# Tuning a minibinder against the Doc toxin

The target is Doc, the death on curing protein, a toxin from Cyanophyceae.

Target sequence: MSQVSWLESALSDIQRHIETLQKSAPDAVDEFAEVIIHAGNSLETFPKRYPVVRQNSVIRKMPVPFGKYGYCLYYVVSDDDVLILQVMHGRESSPY

The site lies largely on strands, where the target presents the hydrophobic side chains L7, V76, L83 and L85. Around them are a target loop carrying R54, N56, S57, V58 and I59, the acidic D79 and D81, and the chain's end at P95 and Y96.

The starting binder has 91 residues and meets this site mainly through helices 1 and 2.

Starting sequence: NDEEAEKLIEQAGKLLEKLQSSIPNDPKLIKLIIKVLRLAKDQLEELLEEIEDEDLKEAFENAIEFADELIEMYEALLKEVEKEEKKKKKQ

All structures here, and the effect of every change, come from computation and not from measurement. Each mutant is built on the best design so far, the incumbent, and compared with it. Residues belong to the binder unless identified as the target's.

## L39→A

L39, on helix 2, rests against target V58. Weaker binding is computed for L39→A, so the starting design stays. Alanine makes no lasting contact with the target, which suggests that this position needs a longer side chain to reach it.

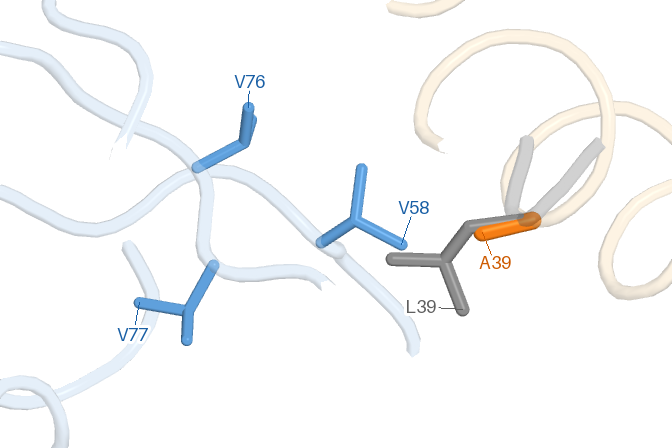
L39→A near target V58, V76 and V77, with the old side chain gray, the new one orange and target residues blue. Here and below, any dashes link polar atoms that lie close in one sampled model; the description keeps to bonds found in a majority of the models.

## K18→Y + L19→R + Q43→K

On helix 1, K18 lies against target L7, S9 and Q86, while L19 grazes target L7, L83 and L85. Q43, on helix 2, hydrogen-bonds to the backbone of target N56 and touches target V58.

This mutant is predicted to end up binding far worse and is dropped. It cannot be placed reliably on the target, so its contacts are unknown. Arginine beside a hydrophobic patch is a plausible cost, but any of the changes could be responsible.

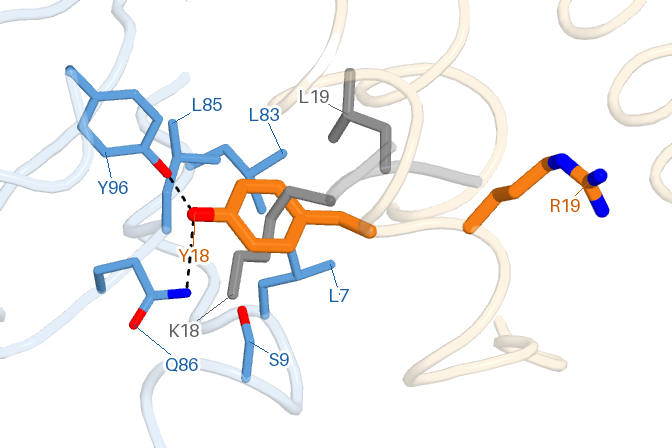
K18→Y and L19→R near target L7, S9, L83, L85 and Q86.

## K7→I + L32→R + L39→I

K7, on helix 1, brushes target R54. On helix 2, L32 sits against target D81 and L83, and L39 against target V58.

With these changes, the modelled complex seems far more loosely bound, and the incumbent stays. No dependable binding arrangement emerges. Although arginine might pair with target D81, it could also sacrifice hydrophobic contact with target L83, an effect this mutant does not isolate.

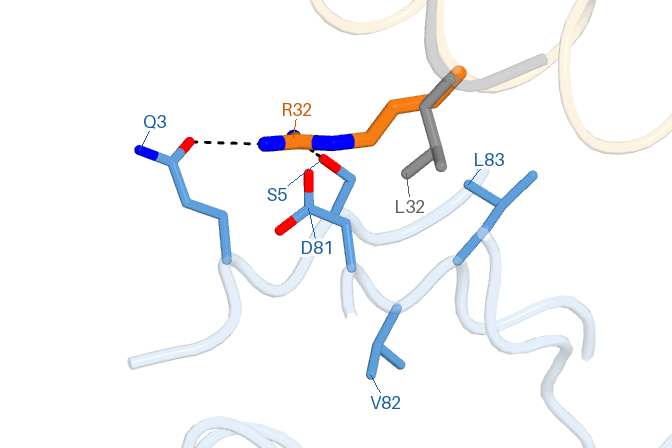
L32→R near target Q3, S5, D81 and L83.

## Q11→Y + K28→L + Q43→Y

Q11, on helix 1, hydrogen-bonds to target S57 and touches target I59 and Y96. On helix 2, K28 skims target Q3, and Q43 bonds to the backbone of target N56.

Following these changes, the target is expected to be bound far worse than by the incumbent, which is kept. The mutant's placement is uncertain. Bulky rings may fit poorly where glutamines meet the target loop.

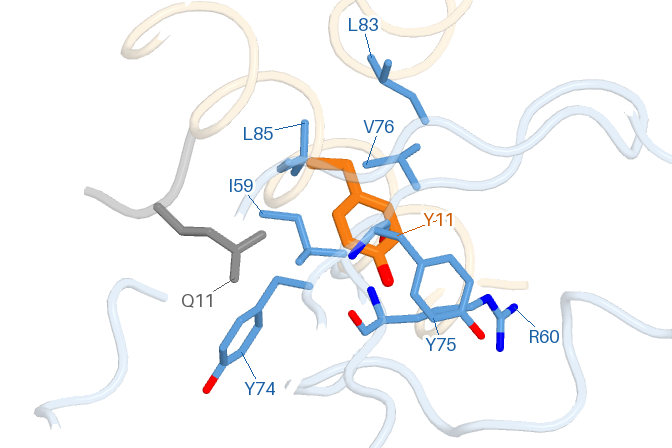
Q11→Y, overlaid on the incumbent's pose, near target I59, V76, L83 and L85.

## K18→L

K18 contacts target L7, S9 and Q86 from helix 1. Between the incumbent and the K18→L mutant, the better predicted binder is the mutant, by a wide margin, and it becomes the incumbent.

Leucine keeps those neighbours and adds target L85, although K14 stops leaning on target Y96. The likely lesson is that a nonpolar side chain suits the surface formed by target L7 and L85, where lysine would pay a price for shielding its charge from water.

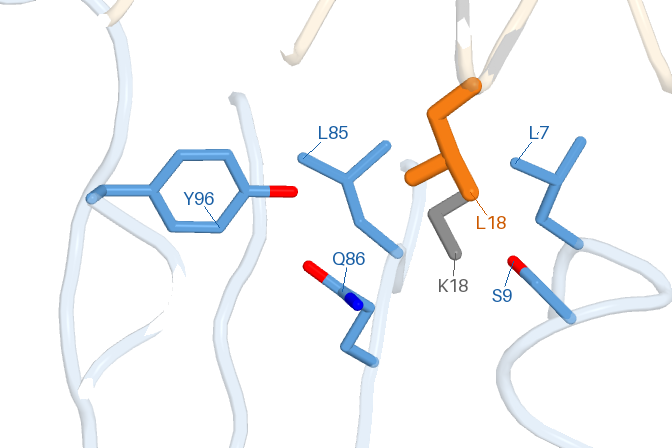
K18→L near target L7, S9, L85 and Q86.

## Q11→E

Q11 hydrogen-bonds to target S57 and lies against target I59 and Y96. As for Q11→E, the binder ends up binding better in the prediction, and the change is carried forward with L18.

Glutamate preserves these contacts and adds a salt bridge to target R54. Because its shape is nearly that of glutamine, the complementary charge probably explains the gain.

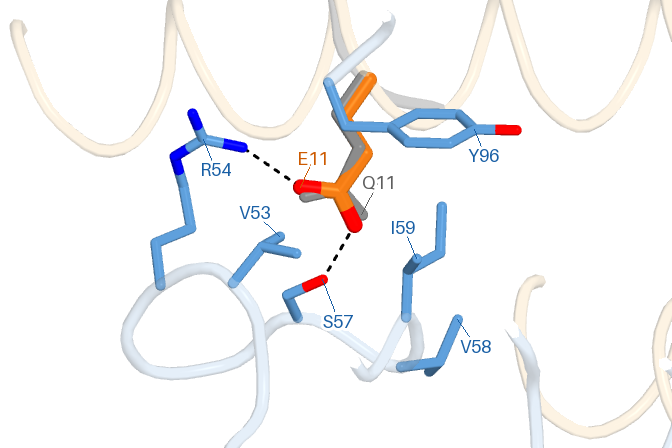
Q11→E near target R54, S57, I59 and Y96.

## L19→Q + L29→H + L39→T

L19 now rests on target L7. On helix 2, L29 lightly touches target S5 and L83, and L39 meets target V58.

With all three replaced, the predicted complex seems much looser, and the changes are discarded. There is no trustworthy arrangement to inspect. Making these leucines polar may weaken the interface, the binder's own fold, or both.

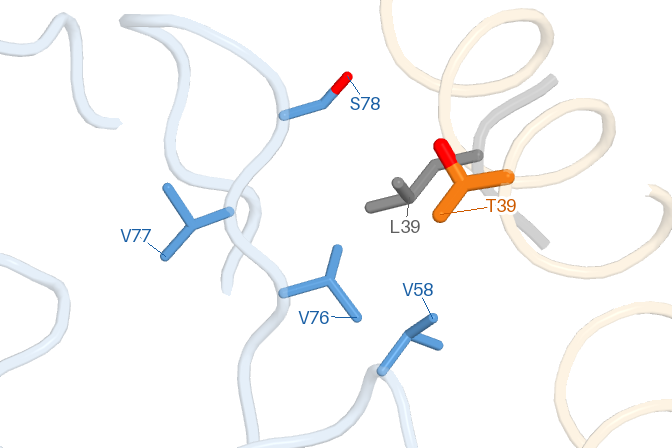
L39→T near target V58, V76, V77 and S78.

## K28→Q

K28 makes only glancing contact with target Q3. Following K28→Q, the target is predicted to be bound about as well as by the incumbent, so K28 stays.

Glutamine touches target Q3 just as faintly. Elsewhere, E11 settles against target S57 and I33 against target L7, without evident benefit. Position 28 appears peripheral.

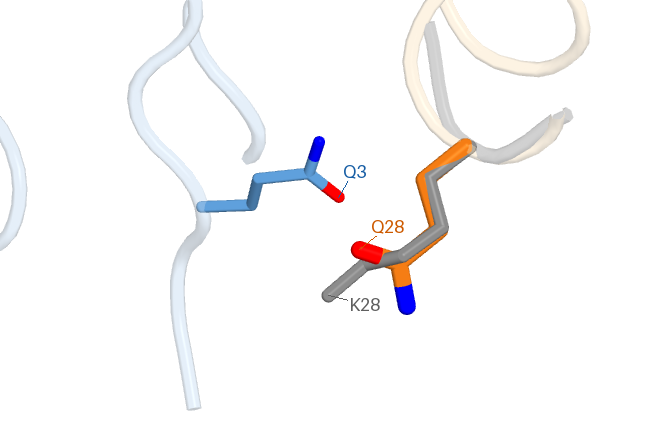
K28→Q near target Q3.

## L29→T

L29 grazes target S5 and L83. Of the incumbent and the L29→T mutant, neither is predicted to bind clearly better, and L29 is retained. Threonine keeps only a faint contact with target S5, so the leucine's touch on target L83 probably contributes little.

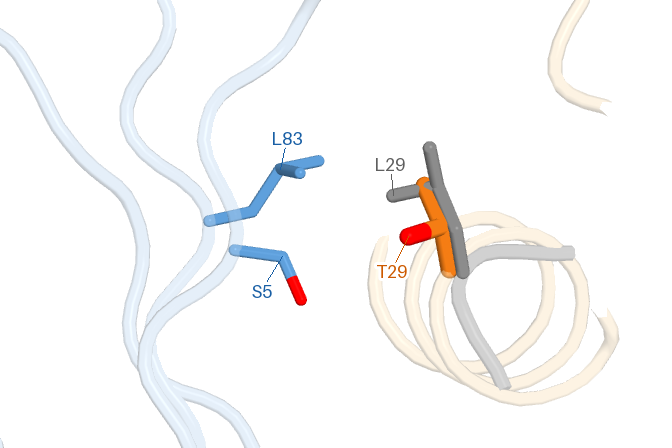
L29→T near target S5 and L83.

## E11→D + S22→N + I33→V

E11 pairs with target R54, hydrogen-bonds to target S57 and touches target I59 and Y96. S22, in the loop after helix 1, brushes target L7, while I33, on helix 2, brushes target L7 and L83.

Tighter binding is computed for this mutant, and all three changes enter the incumbent. D11 keeps the salt bridge and the contact with target Y96 but gives up target S57 and I59. N22 lies against target L7 and S9 and hydrogen-bonds to the latter's backbone, while V33 only skims target L83. The new hydrogen bond is an attractive explanation, but no single change can be credited.

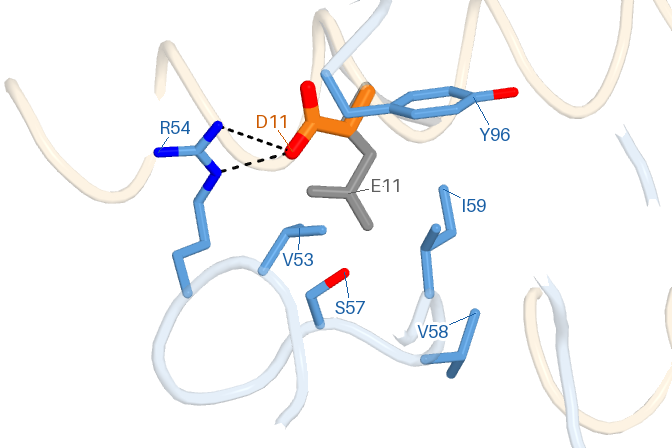
E11→D near target R54, S57, I59 and Y96.

## L39→W

L39 still sits against target V58. With tryptophan there, the binder is predicted to end up binding worse, so leucine stays.

The ring reaches target V58 and V77, but V36 loses contact with target L83, and Q43 with target V58. So large a side chain may nudge helix 2 out of its seat.

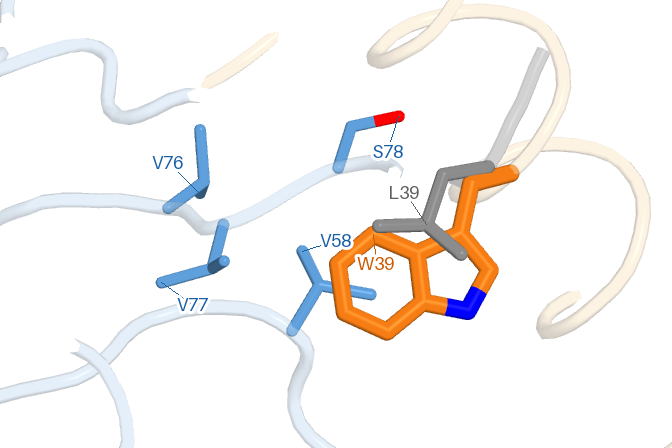
L39→W near target V58, V76, V77 and S78.

## L39→Y

Here tyrosine replaces the leucine beside target V58. With L39→Y, the modelled complex seems about as tightly bound, and the incumbent is unchanged.

Tyrosine touches target V58, V76 and V77. Meanwhile K35 gains a backbone hydrogen bond to target S78 and loses its salt bridge to target D79. These gains and losses may cancel.

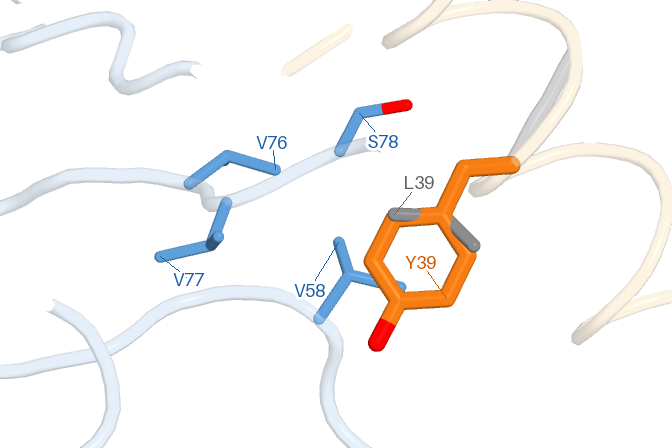
L39→Y near target V58, V76, V77 and S78.

## K7→M + D11→A + L15→A

All three positions are on helix 1. K7 lies against the similarly charged target R54, D11 pairs with that arginine and touches target Y96, and L15 rests on target L85.

Following these changes, the target is expected to be bound far worse than by the incumbent, and the mutant is dropped. M7 still touches target R54 and A11 target Y96, but the salt bridge is gone. A15 leaves target L85 and scarcely reaches target I59 and Y96, and K14 loses its hydrogen bond to target P95. Removing both a charge pair and hydrophobic bulk is the likely cause, though their shares are unknown.

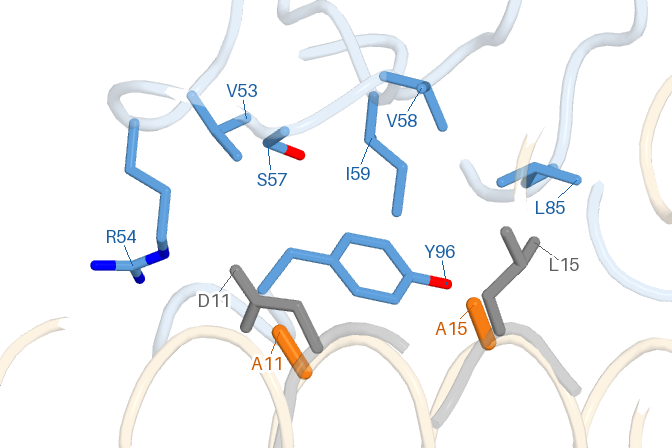
D11→A and L15→A near target R54, I59, L85 and Y96.

## L39→M

Methionine takes the place of L39, the neighbour of target V58. Of the incumbent and this mutant, neither is the clearly better predicted binder, so L39 remains.

Methionine keeps target V58 and adds target V77 and S78. As with tyrosine, extra contacts bring no evident advantage.

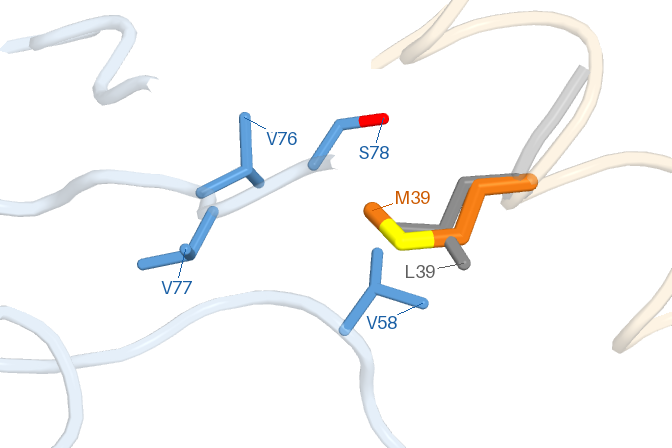
L39→M near target V58, V76, V77 and S78.

## K7→G + L15→M + K35→A

K7 sits against target R54, and L15 against target L85. K35, on helix 2, forms salt bridges with target D79 and D81.

Essentially unaltered binding is computed for this mutant, and the incumbent stays. G7 hardly reaches target R54, M15 spreads over target V58, I59 and L85, and A35 merely grazes target S78. The K35 salt bridges may be dispensable, or their loss may be offset by broader packing at position 15 and less repulsion at position 7.

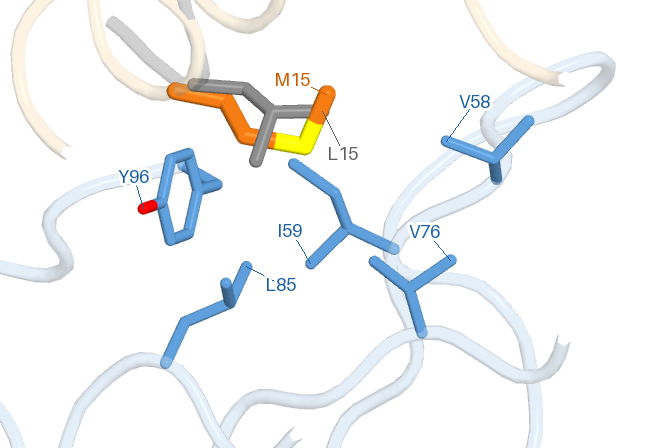
L15→M near target V58, I59 and L85.

## K14→E

K14, on helix 1, hydrogen-bonds to the backbone of target P95 and leans on target Y96. As for K14→E, the binder ends up with about the same predicted affinity, and K14 is kept.

Glutamate loses the hydrogen bond but lies against both target residues, suggesting that neither that bond nor the positive charge is essential.

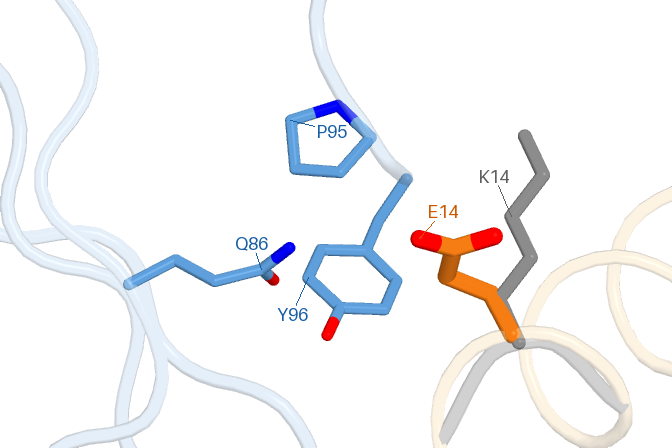
K14→E near target Q86, P95 and Y96.

## The resulting design

The best design carries Q11→D + K18→L + S22→N + I33→V. It is predicted to bind far better than the starting design, and its interface is modelled with confidence.

Final sequence: NDEEAEKLIEDAGKLLELLQSNIPNDPKLIKLVIKVLRLAKDQLEELLEEIEDEDLKEAFENAIEFADELIEMYEALLKEVEKEEKKKKKQ

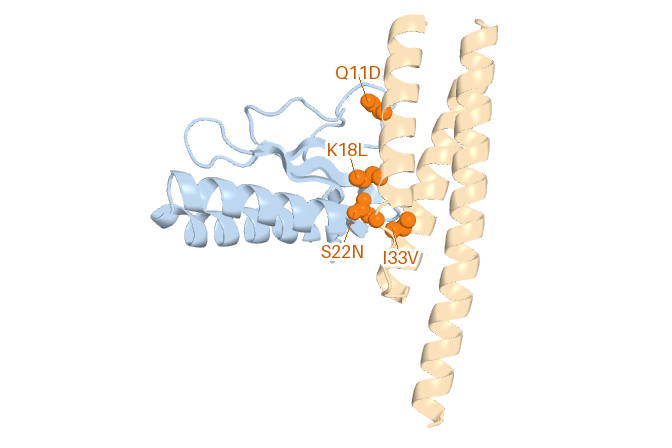
The whole final complex, with the target pale blue, the binder pale orange and side chains that differ from the start as orange spheres.

## What this target wants from a binder

The predictions favor a hydrophobic centre with polar partners at its edges. The clearest evidence supports leucine at position 18, against target L7 and L85, and an acidic residue at position 11, paired with target R54. Asparagine at position 22 reaches the target backbone, though its benefit is seen only alongside other changes.

L15, L19, L32 and V36 cover the target's strands, while L8, Q43 and L47 meet the loop around target N56. Their individual importance is untested. Position 39 favors leucine, methionine or tyrosine over tiny alanine or bulky tryptophan. Positions 14, 28 and 29 tolerate the single changes tried.

The predictions disfavor combinations that make interface leucines charged or polar, put tyrosines at positions 11 and 43, or trim positions 11 and 15 to alanine. They also caution against equating more contacts with tighter predicted binding, since a side chain that touches more of the target can cost contacts elsewhere.